Fitting a nanobody to a plasmid stabilization protein

The surface this nanobody covers is a mostly helical face of a plasmid stabilization protein from Streptomycetaceae. Leucine, isoleucine and methionine side chains form a hydrophobic patch there, joined by a tryptophan from a neighboring strand. An arginine and several aspartates add charge to the same face.

The target sequence is: MRYAIVWDEVAIDTAARFLKDDHDGLRQVMDAVDLLADNPRPDGTFEYGSPDLRRMHVGRHRVMYEITDNVLTIVVIHLGRLS

The starting nanobody is: QLQLVESGGGLVQPGGSLRLSCEASGFTFSDYSMGWYRQAPGKQRELVAYISKLGIALYADSVKGRFTISRDNAKNTVYLQMNSLRPEDTAIYYCAKQEPLPDGRYTDYWGKGTPVTVSS

Modelled complex:
Amino acid sequence: MRYAIVWDEVAIDTAARFLKDDHDGLRQVMDAVDLLADNPRPDGTFEYGSPDLRRMHVGRHRVMYEITDNVLTIVVIHLGRLS
Amino acid sequence: QLQLVESGGGLVQPGGSLRLSCEASGFTFSDYSMGWYRQAPGKQRELVAYISKLGIALYADSVKGRFTISRDNAKNTVYLQMNSLRPEDTAIYYCAKQEPLPDGRYTDYWGKGTPVTVSS
């Protein structure tokens, strides 16, 4: 099953800032997020209070996302930098 | 053989609109992120807009709200709709395929470019 990827507006705005500051790092983030469409719970991601609210680390960035299985949707809710 | 063919450039007055197209061939288009870059005379090439393989778009601050990137995977085509054009948008616009390298960096494959001139 393939999930739709939706980004909250705040997450999109943060991604645009990171694209400007770290072009290659943000492209790694975008590629990793796109892979969630085919595998929403990959090895190496972390649950944050539920199996449907998860954190993924990509290089120096972290991605928080929420999975809704009954409508096959992933929402990227937050994008941050680890340091 | 990989090819990126840009079209739709031209001369337009300030405040006008143009739609750039980039037809891709020689690779599985839907597997790759795409971008539009521009280069004005004497300046470095800069990223204008990015679109992920799933259609998530990001923009440079200088064009946000005026430019829209989109893709049509059935036609192997990426577009740049440019509205409210300004003289500062004058440049050669390049379509780019974004190729990941094993070390986590990226290399970009470029088309020949399409010139855009915004002048009264």

Residues are numbered sequentially along each chain, without an antibody numbering scheme. Every structure and binding outcome described here is a computational prediction, and none has been measured. Each variant makes one substitution in the incumbent, the best design so far.

What does Pro102→Tyr do in the binder's CDR3, where the proline makes no lasting contact with the target? The substitution is computed to be unfavorable, and the starting design remains the incumbent. The variant cannot be placed reliably on the target. Proline restricts the backbone, so it may help shape this loop.

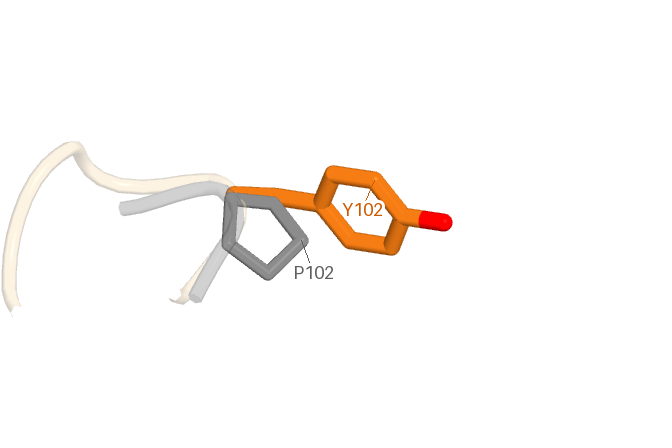
Pro102→Tyr, with the old side chain gray and the new one orange; target residues, blue in other close-ups, are too distant to appear. The close-ups each come from a single predicted structure, whose polar contacts are dashed; some don't hold up in repeat predictions, and the text doesn't count them.

What about Gln98→Ser, at a CDR3 residue that lies against target Arg27 and hydrogen-bonds to it? This is computed to be strongly favorable, and the variant becomes the incumbent. Serine keeps both interactions, while binder Tyr37 gains a hydrogen bond to target His23 and binder Tyr50 meets target Leu19. The shorter side chain probably lets the surrounding surfaces settle closer together.

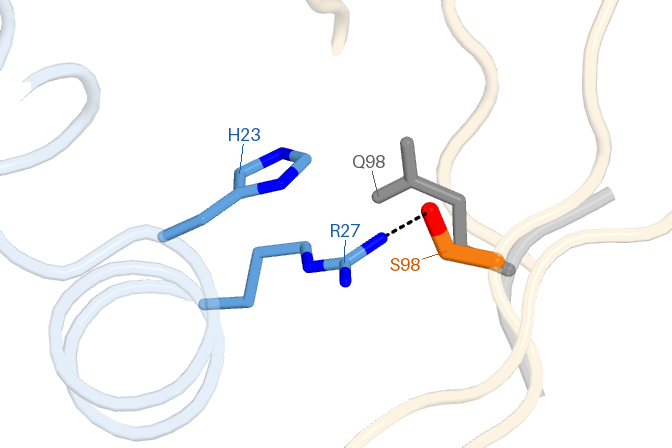
Gln98→Ser, shown with target His23 and Arg27.

How does Ser52→Lys fare in CDR2, where the serine only grazes target Met30 and Asp34? It is computed to be strongly unfavorable. No dependable binding arrangement emerges. Lysine could in principle pair with the aspartate, but there may be too little room for its long side chain.

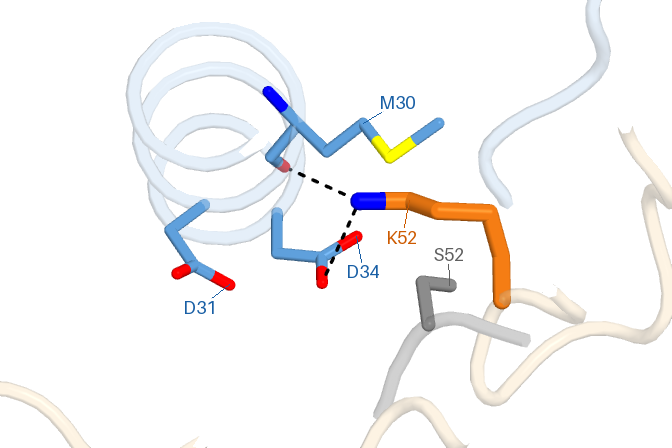
Ser52→Lys beside target Met30, Asp31 and Asp34.

Binder Ala57 is in marginal contact with target Ile12, so what follows from Ala57→Lys? The result is computed to be unfavorable. Lysine has the same faint contact with Ile12, and the contacts leave the decline unexplained.

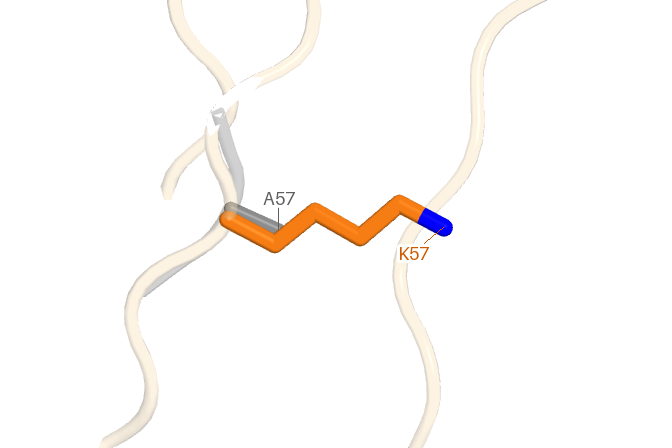
Ala57→Lys, with no target residue near enough to draw.

What happens with Lys53→His, given that this CDR2 lysine just brushes target Asp31 and Asp34 in the incumbent? The variant is computed to be strongly unfavorable. Yet histidine rests against Asp34 and hydrogen-bonds to it, and binder Ser52 gains a bond to the same aspartate. Histidine is mostly uncharged at neutral pH, so losing a positive charge near these acidic residues may outweigh the added bonds.

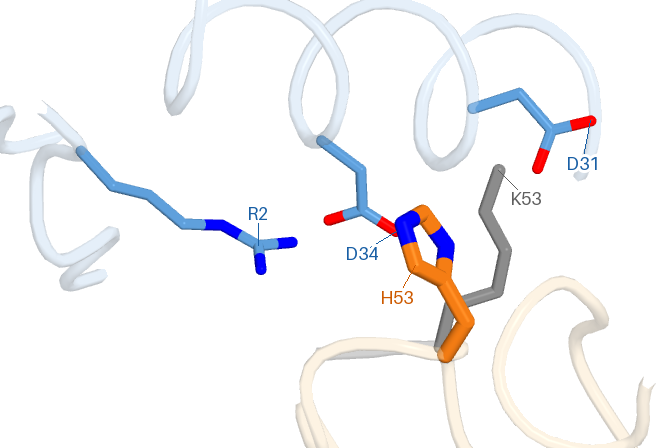
Lys53→His with target Arg2, Asp31 and Asp34.

How does the interface respond to Ile56→Val, at a CDR2 residue packed against target Trp7 and Met30? The change is computed to be favorable and is carried forward with Ser98. Valine touches the same partners with one carbon fewer. It may fit the space more comfortably, though the contacts show no clear cause.

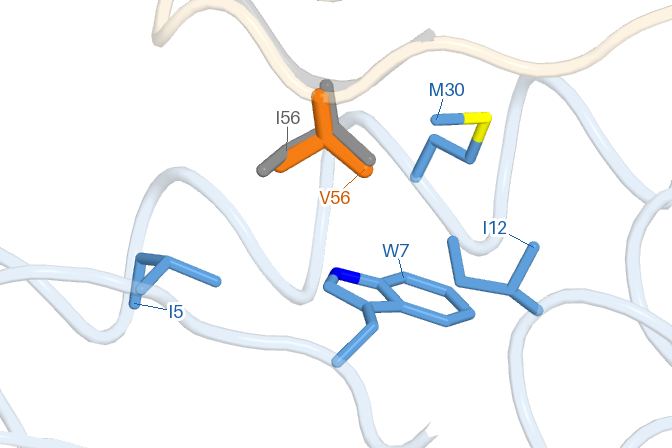
Ile56→Val among target Ile5, Trp7, Ile12 and Met30.

What is the effect of Ser52→Ala, which removes the hydroxyl from the binder serine skimming target Met30 and Asp34? It is computed to be about neutral, and the incumbent keeps serine. Alanine makes the same light contacts, suggesting that small size matters more than the hydroxyl in this design.

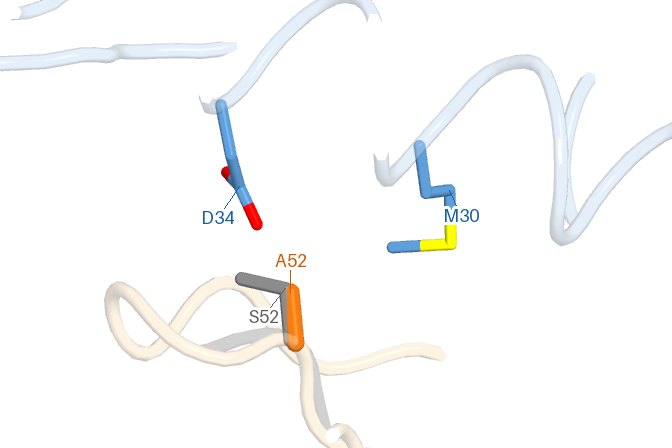
Ser52→Ala next to target Met30 and Asp34.

In CDR1, Ser33 only just reaches target Asp31, so what does Ser33→His bring? This substitution is computed to be strongly unfavorable. Histidine hydrogen-bonds to Asp31 and leans on target Met30, and other gains include a salt bridge from binder Lys53 to Asp31. However, binder Val56 loses its contact with Met30, so the ring may be disturbing the existing hydrophobic fit.

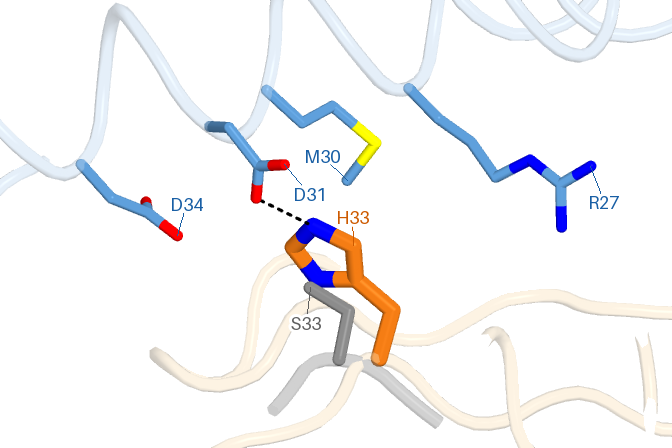
Ser33→His with target Arg27, Met30, Asp31 and Asp34.

What comes of Asp108→Glu, which lengthens the CDR3 side chain that forms a salt bridge with target Arg27? The longer version is computed to be unfavorable. The bridge survives, but other contacts shift: binder Tyr37 gains a bond to Arg27, for example, while binder Tyr50 and Leu58 both lose target Leu19. Accommodating the extra carbon seems to nudge the binder away from that leucine.

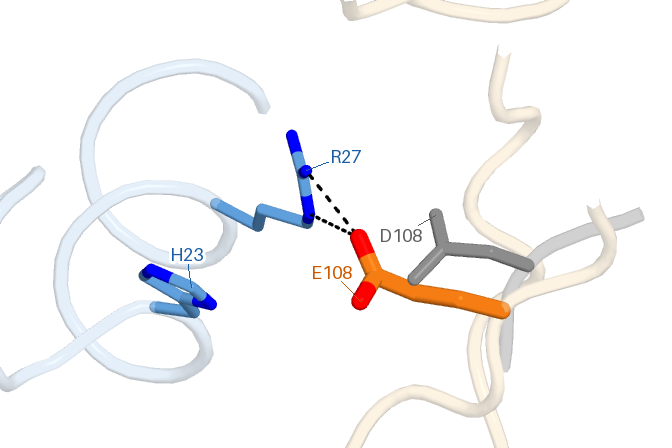
Asp108→Glu near target His23 and Arg27.

How does Leu58→Tyr fare, where the CDR2 leucine nestles among target Ile12, Ala15, Leu19 and Met30? It is computed to be strongly unfavorable. The prediction leaves the binder's position uncertain. A hydrophobic hollow that accepts leucine is probably a poor match for a larger, rigid ring with a polar tip.

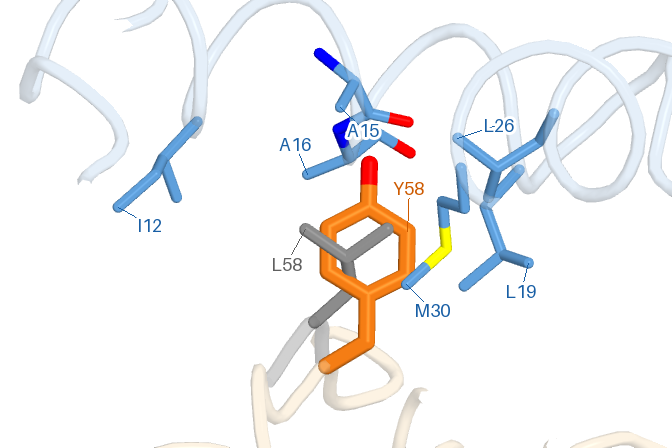
Leu58→Tyr amid target Ile12, Ala15, Ala16, Leu19, Leu26 and Met30.

And Tyr59→Ser, at the neighboring binder residue, which makes only glancing contact with target Ala16? This variant is computed to be unfavorable. Serine grazes target Ala16 and Leu19, while binder Leu58 reaches target Leu26 and binder Gly104 gains a backbone hydrogen bond to target Gln28. Those gains do not explain the outcome; perhaps the tyrosine supports the nanobody's own fold.

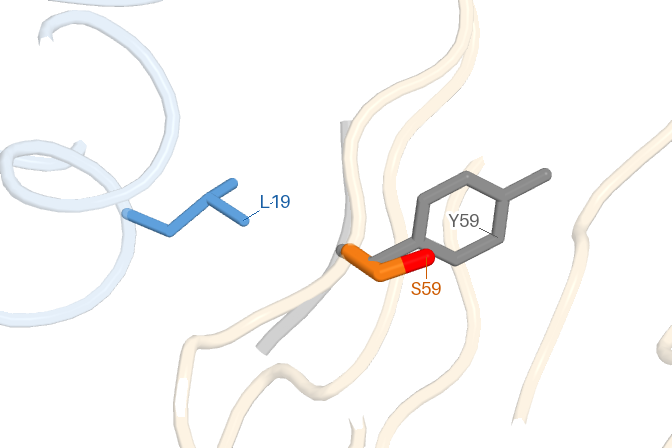
Tyr59→Ser, shown with target Leu19.

Where does Ser52→Gln lead, at the binder serine that lightly touches target Met30 and Asp34? The substitution is computed to be strongly unfavorable, and no trustworthy placement on the target results. Glutamine is uncharged yet fares much as lysine does, which points to size as the likely problem.

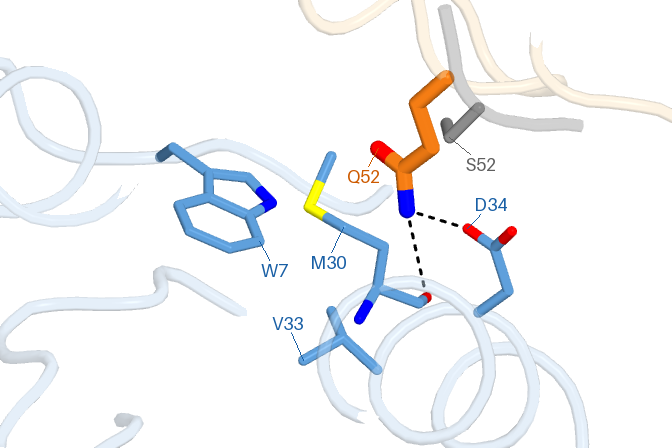
Ser52→Gln with target Trp7, Met30, Val33 and Asp34.

What does Val56→Thr do, placing a hydroxyl in the binder side chain that sits against target Trp7 and Met30? Threonine is computed to be favorable and replaces valine in the incumbent. It keeps both contacts, and target Asp34 now forms hydrogen bonds with binder Ser52 and the backbone of binder Lys53 and Leu54. Threonine has nearly the shape of valine, so it plausibly preserves the packing while its polarity helps the loop settle around the aspartate.

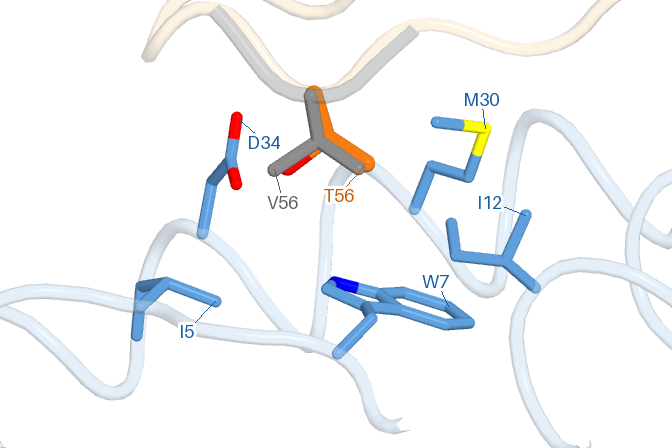
Val56→Thr with target Ile5, Trp7, Ile12, Met30 and Asp34.

Binder Leu54 rests on target Asp34 and bonds to it through its backbone, so what does Leu54→Phe change? The variant is computed to be unfavorable. Phenylalanine spreads across target Arg2, Asp34 and Ala37, but the hydrogen bonds from binder positions 52, 53 and 54 to Asp34 all disappear. The broader contact apparently does not repay their loss.

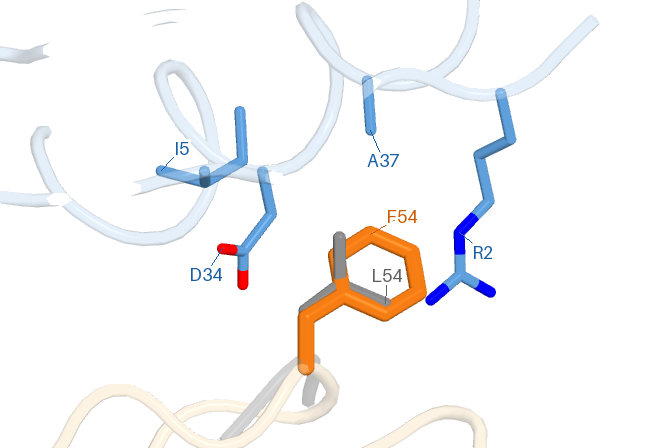
Leu54→Phe beside target Arg2, Ile5, Asp34 and Ala37.

What about Ser98→Lys, at the CDR3 serine that hydrogen-bonds to target Arg27? This is computed to be strongly unfavorable. The variant has no well-defined position on the target, so its contacts cannot be read. A long, positive side chain beside an arginine probably brings both crowding and repulsion.

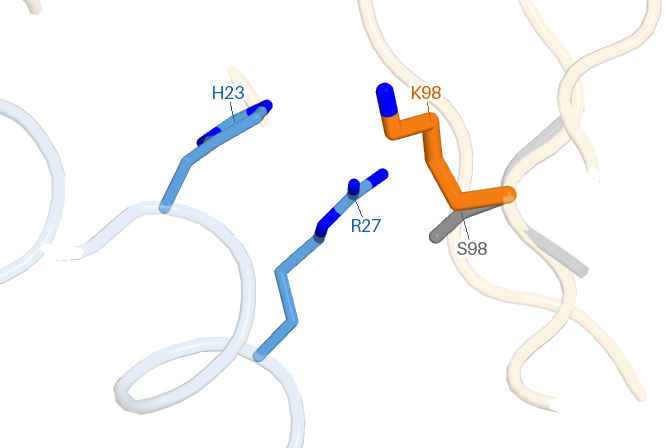
Ser98→Lys, laid onto the incumbent's pose, with target His23 and Arg27.

How does Ser98→Glu fare, putting a negative charge at that same binder partner of target Arg27? It too is computed to be strongly unfavorable. Glutamate forms a salt bridge with the arginine but also comes close to the negative charge of target Asp31. Binder Leu47 loses contact with target His23, and binder Lys53 loses its backbone bond to target Asp34. Repulsion may contribute, although length is the feature that glutamate, lysine and the original glutamine share.

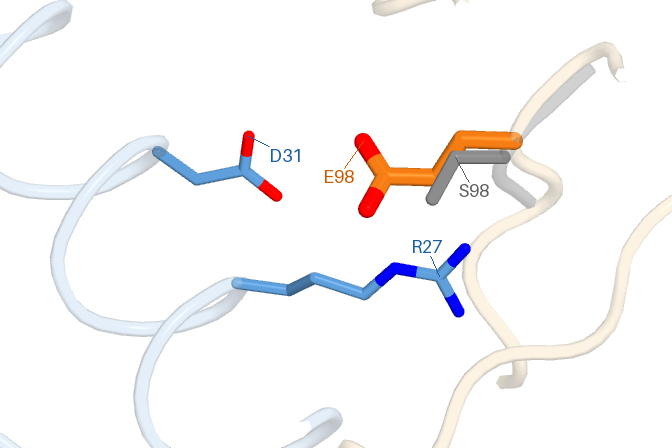
Ser98→Glu with target Arg27 and Asp31.

What follows from Tyr50→Asn, where the CDR2 tyrosine lies across target Leu19, Arg27 and Met30? The result is computed to be strongly unfavorable. Asparagine keeps no consistent contact with the target. It is probably too short and too polar to stand in for the aromatic ring.

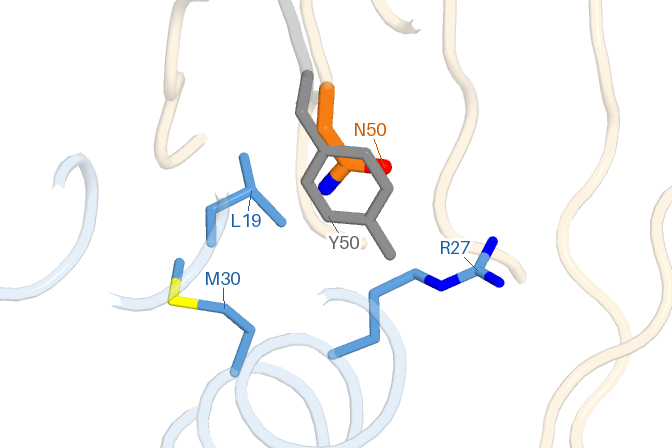
Tyr50→Asn near target Leu19, Arg27 and Met30.

The best design overall carries Gln98→Ser and Ile56→Thr, the latter reached by way of valine. Together they are computed to be strongly favorable relative to the starting nanobody, and the interface is predicted with confidence.

The final sequence is: QLQLVESGGGLVQPGGSLRLSCEASGFTFSDYSMGWYRQAPGKQRELVAYISKLGTALYADSVKGRFTISRDNAKNTVYLQMNSLRPEDTAIYYCAKSEPLPDGRYTDYWGKGTPVTVSS

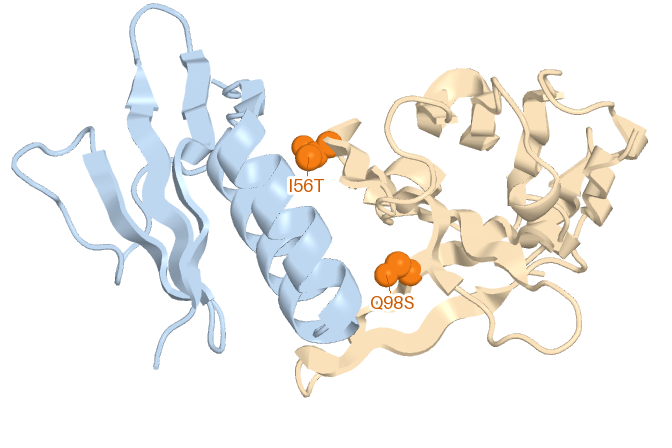
The whole final complex, with the target pale blue, the binder pale orange and the side chains of binder Thr56 and Ser98 as orange spheres.

On this target, the predictions favor a binder that covers the hydrophobic patch with closely sized side chains. That means an aromatic Tyr50 across target Leu19, Arg27 and Met30, an aliphatic Leu58 among target Ile12, Ala15, Leu19 and Met30, and a compact Thr56 against target Trp7 and Met30. Target Arg27 is best met by short polar partners, binder Ser98 for a hydrogen bond and binder Asp108 for a salt bridge. Near target Asp34, the preference is for a small residue at binder position 52, followed by Lys53 and Leu54 with their backbone bonded to the aspartate.

Other binder residues contribute contacts but are untested by substitution. Tyr106 spans target Asp24, Arg27, Gln28 and Asp31, framework Tyr37 and Leu47 meet target His23, and Lys64 pairs with target Asp13.

The predictions argue against larger side chains at binder positions 33, 52, 54, 57, 58, 98 and 108, and favor keeping binder Tyr50, Lys53, Tyr59 and Pro102. They also discourage adding a hydrogen bond or salt bridge at the expense of the fit around it.